# An antibody Fv against electron transfer flavoprotein regulatory factor 1

Target, electron transfer flavoprotein regulatory factor 1 from Anatidae (possibly a single domain): GRMASSLRGEVLNLYKNLLYLGREYPKGADYFRSRLKAAFLKNKDVKDPEKIKQLIARGEFVIKELEALYFLRKYRAMKQRYYDDKE

Starting antibody Fv: VH: QVQLQQSGPGLVKPSQTLSLTCGISGDSVTAQGVFWNWLRQSPSRGLEWLGRTLLGAFPYNDYAVSMKSRITINPDTSRNQFSLQLNSVTPEDTAVYYCARQAIGRIGVVFFYFDVWGRGTLVTVSS VL: QSVLTQPPSASGTPGQRVTISCSGSSSNIGSNSVNWYQQVPGKPPKLLIYYNNKRASGVSDRFSGSKSGTSASLAISGLQSEDEADYYCEAVDFSLEANVFGGGTKLTVL

Modelled complex:
């Protein structure tokens, strides 16, 4: 119905946002994309709107955790590169 | 609602290992969107962040640079707790030690804050 | 020496407004949000203000926070005897790769 159509849009937006964030993942974009695709395929048959909402919420937390990781690692990686020349 | 229960000995001899445990109720050590931290407080150094662990989708450990050669923070999912081990202690490590939950917030940009604290454990390093 | 600088003490009489300053640098307050904690003697710190100016759950609207440049300020209006405590500012410092705290301000209610 119309609720299922709205949830589908939310799932697609979540997938797109995670794909975008995965471009900077330390093990590489291809590694991240493969794991993301597998996770979405594993849940492709979930039809219960409440379970779908729970999965979306879990995805939103992954976004926050990735952003926190990138924030903390980005500065550390930059500092390491400049100072690994034996200071 | 969320509560942190600290345990461990209050007296440690120099050169030994300081070990503390933080039990979690009302939340899980595997909870998404939070870090589990150890901090300490002393008259000479004030409040000092020691390290953190996150067991979300992307596990992450982060230790203060000054401490990383001596510190280990270990989560324990079966007991819903996390521990601190600090090796080779000296009297300068005497402090009140706190465990704390750190929430990750997001308003366009990520930010962090310590929203739940344990009661604190005074650890004295002395012969 | 604390990375974030706070006055070691502050005082006021009941009903007055008191402010507590917190001075940092571009690597901490200048780039990152500021949090404030209240610590009553013998107890752990308690979150008071997060993300510069947001009150934690259950915190009176007499407490407010602000940030400008590399400095932050905690204001307490309508001062009450139970406000007597130590107050700490805190922020991420990306140069030190750590959360850093101010040295604390002991507030006395006269």
């Amino acid at each position: 119905g119309r609720m299922a159509s709205s949830l589908r849009g939310e799932v697609l937006n979540l997938y797109k946002n995670l794909l975008y964030l995965g471009r900077e993942y330390p093990k590489g974009a291809d590694y991240f994309r493969s794991r993301l695709k597998a996770a979405f395929l594993k849940n492709k048959d979930v039809k219960d709107p409440e379970k779908i909402k729970q999965l979306i919420a879990r995805g939103e937390f992954v976004i926050k955790e990735l952003e926190a990781l990138y924030f903390l690692r980005k500065y550390r990686a930059m500092k390491q590169r400049y100072y690994d020349d034996k200071e | 609602q969320v509560q942190l229960q600290q345990s461990g000995p209050g007296l440690v001899k120099p050169s030994q290992t300081l070990s503390l445990t933080c039990g979690i109720s009302g939340d899980s050590v595997t909870a998404q969107g939070v870090f589990w931290n150890w901090l300490r407080q002393s008259p000479s150094r004030g409040l000092e962040w020691l390290g953190r662990t996150l067991l979300g989708a992307f596990p992450y450990n982060d230790y203060a640079v000054s401490m990383k050669s001596r510190i280990t923070i270990n989560p324990d999912t079966s007991r819903n707790q996390f521990s601190l081990q600090l090796n080779s202690v000296t009297p300068e490590d005497t402090a009140v030690y706190y465990c704390a939950r750190q929430a990750i917030g997001r308003i366009g940009v990520v930010f962090f804050y310590f929203d739940v604290w344990g009661r604190g454990t005074l650890v004295t390093v002395s012969s | 020496q604390s990375v974030l600088t706070q006055p070691p003490s502050a005082s006021g009489t009941p009903g007055q407004r008191v402010t507590i300053s917190c001075s940092g640098s571009s690597s901490n307050i200048g780039s990152n949000s500021v949090n404030w904690y209240q610590q009553v003697p013998g107890k752990p710190p308690k979150l008071l203000i997060y993300y510069n100016n947001k009150r934690a759950s259950g915190v009176s609207d007499r407490f407010s926070g602000s940030k400008s440049g590399t400095s932050a300020s905690l204001a307490i209006s309508g001062l009450q005897s139970e406000d007597e405590a130590d107050y700490y500012c805190e922020a991420v410092d990306f140069s030190l790769e750590a959360n850093v705290f101010g040295g604390g301000t002991k507030l006395t209610v006269l």

The site is a largely helical stretch of the target from Arg58 to Arg76, flanked by Tyr25 and Phe32. It mixes hydrophobic residues, such as Phe61, Ala68, Leu69, Phe71 and Leu72, with charged ones, including Lys64, Glu65 and Glu67. Each chain is numbered sequentially. However plausible they look, all structures and binding effects here are computed, not measured.

## Contacts across the helical face

Step 1, heavy-chain Q32L, leaves predicted affinity about the same. Gln32 in CDR-H1 lies against target Phe61 and hydrogen-bonds to the Arg58 backbone. Leucine trades that bond for packing on Arg58 and Glu65, while light-chain Glu97 loses its salt bridge to target Arg76. The starting design remains the running best.

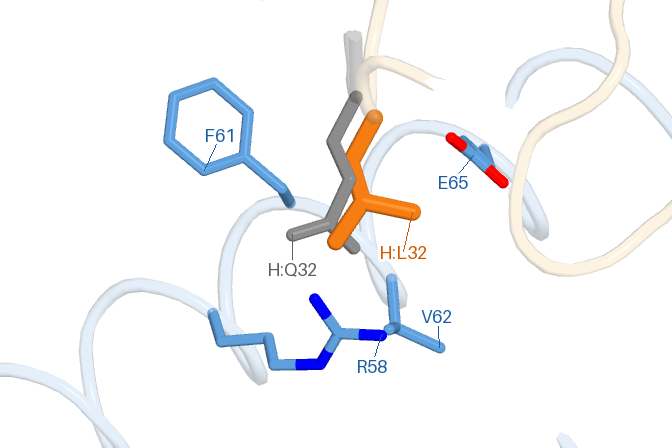
Heavy-chain Q32L beside target Arg58, Phe61, Val62 and Glu65, with the old side chain gray, the new one orange and target residues blue. Each close-up shows one of several predicted models, with close polar atoms joined by dashes; the text follows the consensus of the predictions, so the two can differ.

In step 2, heavy-chain R106Y gives a poorer predicted binder. Arg106 in CDR-H3 rests on target Lys64 and Glu67, forming a salt bridge with the latter. The tyrosine variant cannot be placed reliably, perhaps because that charge pairing is gone.

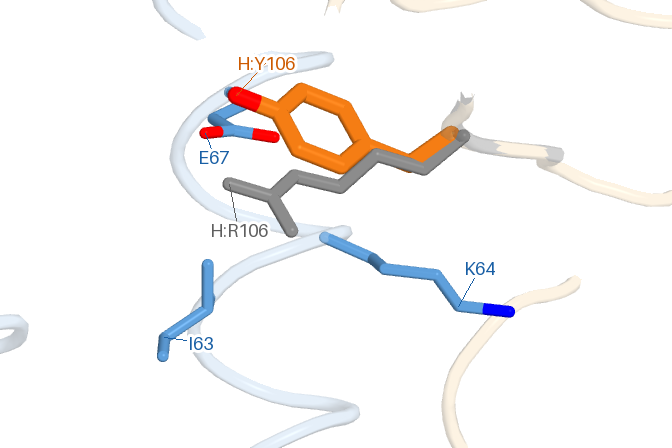
Heavy-chain R106Y, laid onto the earlier pose, near target Ile63, Lys64 and Glu67.

With heavy-chain Y60L in step 3, predicted affinity decreases. Tyr60 in CDR-H2 contacts target Leu69 and Arg73. The leucine variant's position on the target is uncertain, so its contacts offer no explanation.

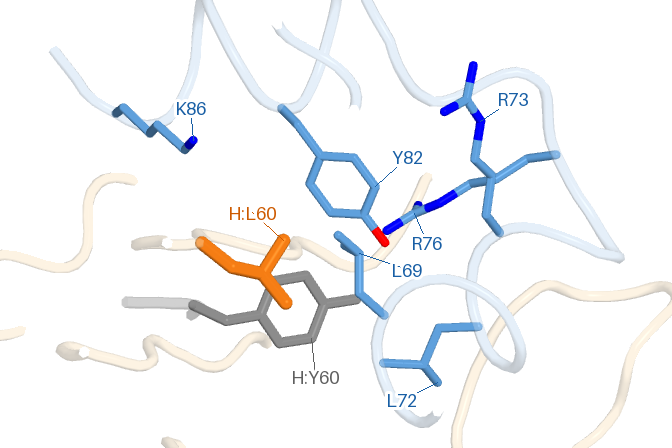
Heavy-chain Y60L near target Leu69, Leu72, Arg73 and Arg76.

Step 4 introduces heavy-chain F112L, and the modelled interface holds roughly steady. The CDR-H3 phenylalanine covers target Ala68 and Phe71, whereas leucine meets Leu72. Heavy-chain Phe35 and Val110 take up Ala68, which may offset the smaller side chain. The mutation is not kept here.

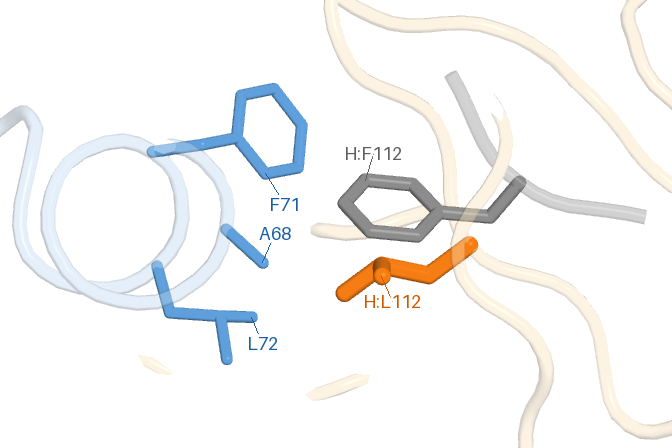
Heavy-chain F112L beside target Ala68, Phe71 and Leu72.

Step 5 combines heavy-chain I104Q with light-chain F94Y, S95M and E97Y, and the modelled interface deteriorates. Beforehand, Ile104 packs against target Lys64 and Ala68. In CDR-L3, Phe94 lies on target Tyr75, Ser95 grazes it, and Glu97 pairs with Arg76. No dependable pose emerges. Losing a hydrophobic contact or the salt bridge could contribute, but the effects cannot be separated.

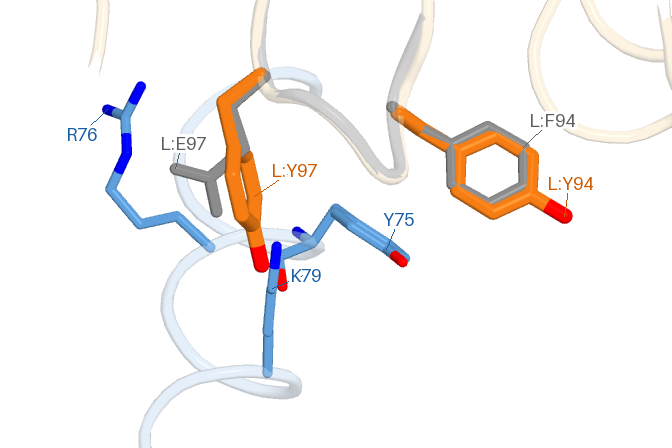
Light-chain E97Y and F94Y, laid onto the earlier pose, near target Tyr75, Arg76 and Lys79.

Heavy-chain Q32P, in step 6, makes little difference to predicted affinity and is not retained. Proline keeps the contact with target Phe61 but cannot hydrogen-bond to Arg58. As in step 1, that bond appears dispensable.

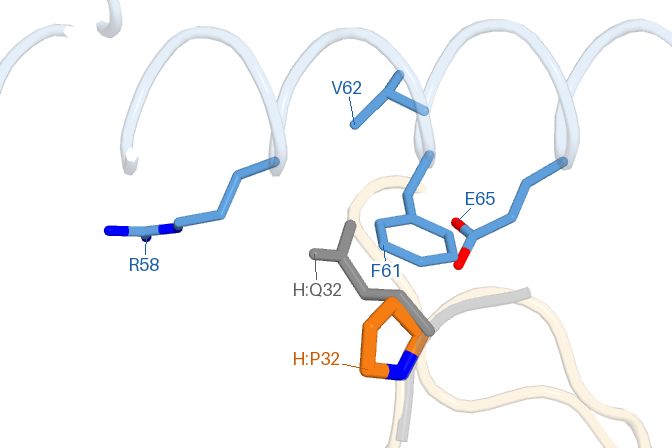
Heavy-chain Q32P beside target Arg58, Phe61, Val62 and Glu65.

Step 7 joins heavy-chain Q32L, Y60G and F112L with light-chain F94I, producing a better predicted binder. Leu32 lies against target Arg58, Phe61 and Val62, Leu112 against Phe71 and Leu72, and Ile94 against Tyr75. Gly60 gives up the tyrosine's contacts. Heavy-chain Phe35 gains target Ala68, while heavy-chain Phe58 and Ile104 gain Glu65.

The smaller side chains may let the loops settle against the helix. Q32L and F112L are each about neutral alone, however, and no single mutation can be credited. All four enter the running best.

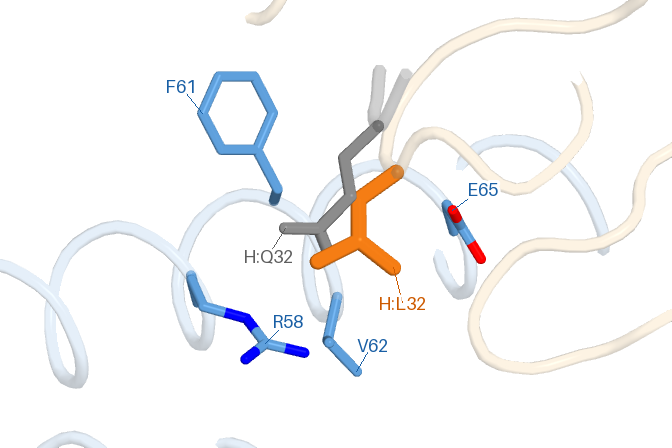
Heavy-chain Q32L beside target Arg58, Phe61, Val62 and Glu65.

## The central helix, from Ile63 to Leu72

In step 8, heavy-chain R106Q decreases predicted affinity sharply. Arg106 now runs along target Ile63, Lys64 and Glu67, retaining its salt bridge. Glutamine is shorter and neutral, and the variant finds no convincing placement. Together with the tyrosine result, this suggests that a long, positive side chain suits Glu67.

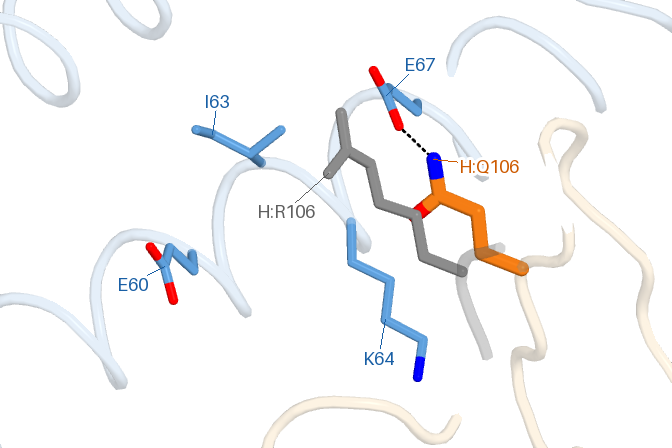
Heavy-chain R106Q near target Glu60, Ile63, Lys64 and Glu67.

The modelled interface deteriorates with heavy-chain F35H in step 9. Phe35 in CDR-H1 sits on target Ala68 and Leu72, which histidine only brushes. Heavy-chain Leu54 also loses target Glu65, although small contacts form elsewhere. The smaller, more polar ring probably covers this hydrophobic patch less well.

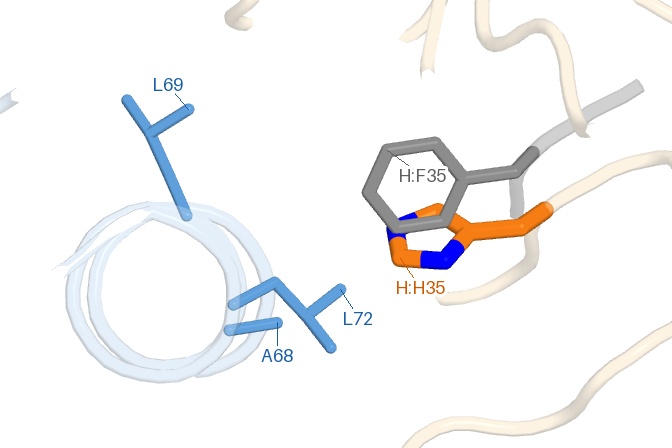
Heavy-chain F35H beside target Ala68, Leu69 and Leu72.

Step 10 makes heavy-chain F35W, G56D and R106K together with light-chain S95D, and the result is a poorer predicted binder. Trp35 preserves packing on target Ala68 and Leu72, and position 95 makes no lasting contact as either residue. Asp56, however, brings a negative charge close to target Glu65, and Lys106 scarcely reaches Lys64 and Glu67.

The pose shifts, with heavy-chain Ile104 leaving target Ala68 and heavy-chain Ile107 meeting Glu60 and Ile63. Charge repulsion and the missing salt bridge are plausible causes, though neither is isolated.

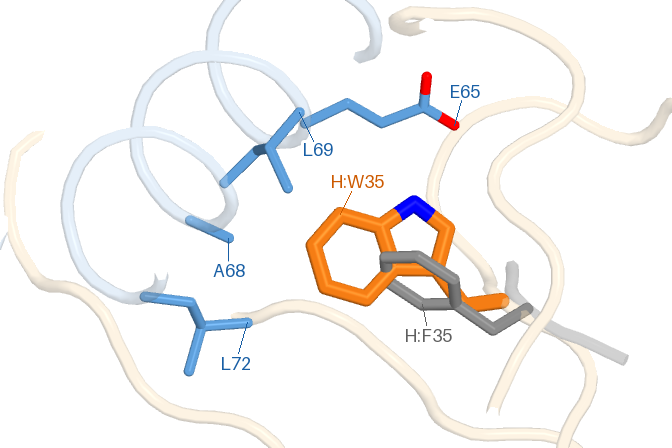
Heavy-chain F35W beside target Glu65, Ala68, Leu69 and Leu72.

Heavy-chain I104D, in step 11, yields a much poorer predicted binder. Ile104 in CDR-H3 fits against target Lys64, Glu65 and Ala68, and the aspartate variant has no well-defined pose. Replacing a hydrophobic side chain with an acid beside Glu65 is probably costly, even with Lys64 nearby.

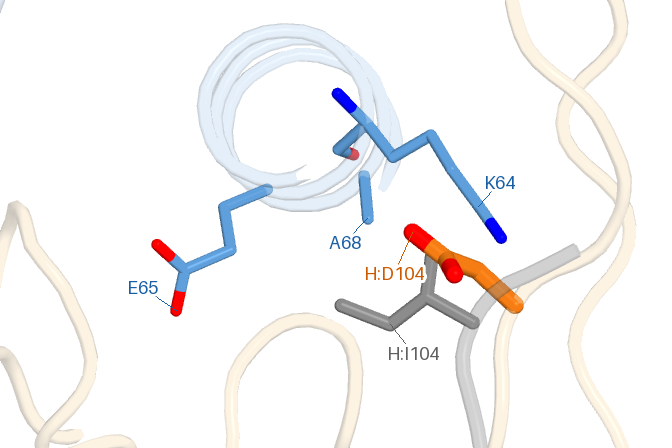
Heavy-chain I104D near target Lys64, Glu65 and Ala68.

## CDR-H2 and the surrounding loops

Predicted affinity increases in step 12 with heavy-chain P59K, which joins the running best. Pro59 has no persistent target contact, and lysine only skims target Asp84 and Lys86. These contacts do not explain the gain, though removing proline might free the CDR-H2 backbone.

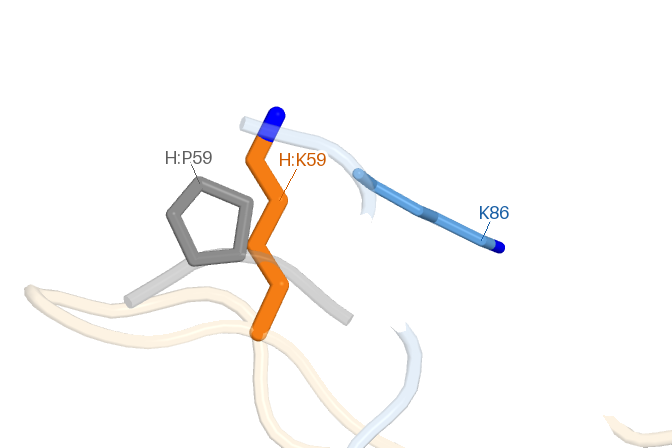
Heavy-chain P59K near target Lys86.

Step 13 combines heavy-chain G33H, F58K and V110H with light-chain N32M, and the modelled interface deteriorates severely. In the running best, the backbones of Gly33 and Phe58 hydrogen-bond to target Glu65, and the Phe58 ring nestles among Tyr25, Val62, Leu66 and Leu69. Val110 contacts target Glu67, Ala68 and Phe71, with Asn32 also on Phe71. The variant's binding mode is unresolved. Lysine seems ill suited to the hydrophobic pocket, but any of the mutations could contribute.

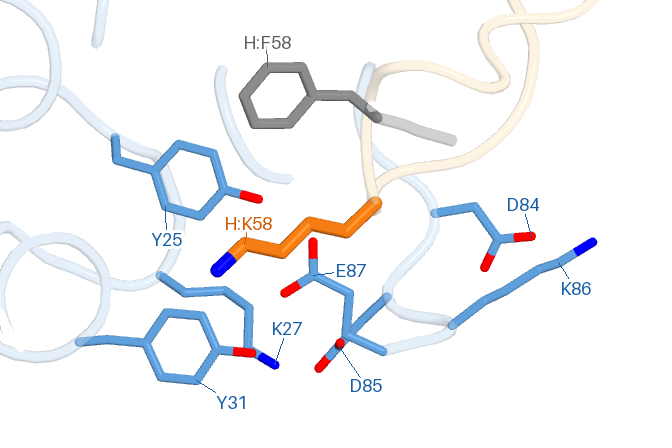
Heavy-chain F58K, laid onto the earlier pose, with target residues including Tyr25, Lys27, Tyr31 and Asp84.

Step 14 brings heavy-chain L54I, K59R and R106G together with light-chain I94L, and predicted affinity decreases steeply. Leu54 packs against target Glu65 and Leu69, whereas isoleucine only grazes Leu69 and Arg73. Arg59 makes no stable contact, and glycine at 106 removes the bridge to Glu67. Light-chain position 94 moves from target Lys74 to Phe71 and Tyr75.

In the shifted pose, heavy-chain Asp62 pairs with target Arg73, evidently without compensating. The outcome fits the other replacements of Arg106, but cannot be assigned to that position alone.

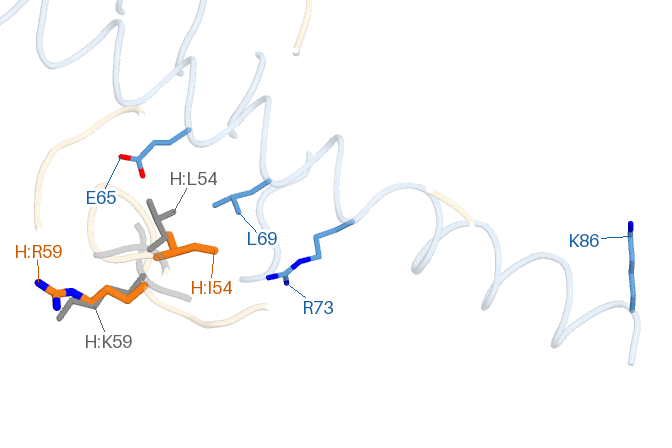
Heavy-chain K59R and L54I near target Glu65, Leu69, Arg73 and Lys86.

With heavy-chain G60E in step 15, the modelled interface improves, and the mutation is carried forward. Where glycine has no regular contact, glutamate lies against target Leu69 and hydrogen-bonds to Tyr75. The pose adjusts, giving heavy-chain Asp62 a salt bridge to target Lys74 and placing light-chain Ile94 on Arg73. Glutamate may suit this spot because it offers both a hydrocarbon stem and a polar tip near basic residues.

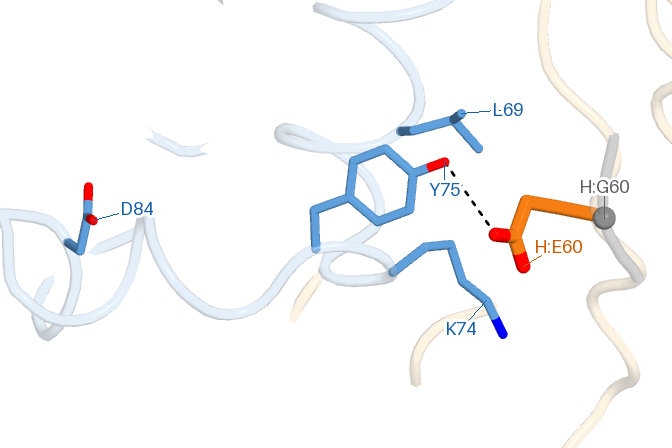
Heavy-chain G60E near target Leu69, Lys74, Tyr75 and Asp84.

In step 16, heavy-chain F35E makes a far poorer predicted binder. Phe35 by now covers target Ala68, Leu69 and Leu72, and the glutamate variant cannot be positioned with confidence. Burying a charge on this patch is probably unfavorable, consistent with the milder loss seen for histidine.

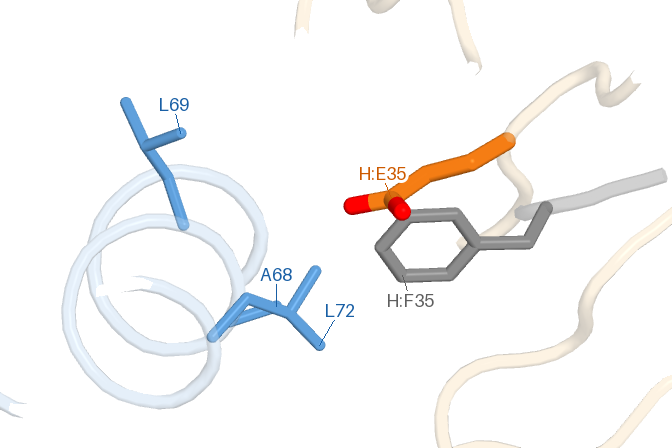
Heavy-chain F35E near target Ala68, Leu69 and Leu72.

## The complete interface

The best design overall comes from step 15 and differs from the start by heavy-chain Q32L, P59K, Y60E and F112L and light-chain F94I. It is a far better predicted binder than the starting Fv, although confidence in its modelled interface is moderate.

Final antibody Fv: VH: QVQLQQSGPGLVKPSQTLSLTCGISGDSVTALGVFWNWLRQSPSRGLEWLGRTLLGAFKENDYAVSMKSRITINPDTSRNQFSLQLNSVTPEDTAVYYCARQAIGRIGVVFLYFDVWGRGTLVTVSS VL: QSVLTQPPSASGTPGQRVTISCSGSSSNIGSNSVNWYQQVPGKPPKLLIYYNNKRASGVSDRFSGSKSGTSASLAISGLQSEDEADYYCEAVDISLEANVFGGGTKLTVL

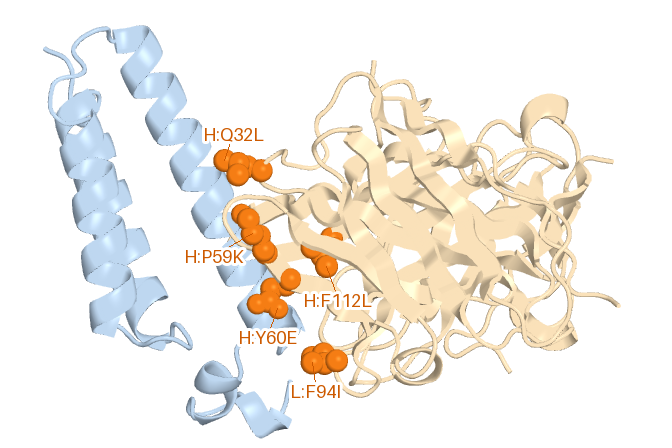
The final complex, with the target pale blue, the binder pale orange and side chains that differ from the start as orange spheres.

The predictions favor hydrophobic cover for the target helix, with charge pairing at its edges. The clearest preferences are in the heavy chain: phenylalanine at 35 over target Ala68, Leu69 and Leu72, isoleucine at 104 against Lys64 and Ala68, and arginine at 106 for Glu67. Heavy-chain Phe58 fills the pocket by target Tyr25 and Phe32, while Leu54 and Val110 add packing, although these are varied only in combinations. The heavy-chain backbone at 33, 57 and 58 supplies hydrogen bonds to target Glu65.

Toward the periphery, the predictions favor heavy-chain glutamate over glycine at 60, near target Tyr75, and lysine over proline at 59, for less clear reasons. Heavy-chain positions 32 and 112 tolerate leucine. They disfavor polar or acidic residues at heavy-chain 35, aspartate at 104, loss of Arg106 and, more tentatively, added negative charge beside target Glu65.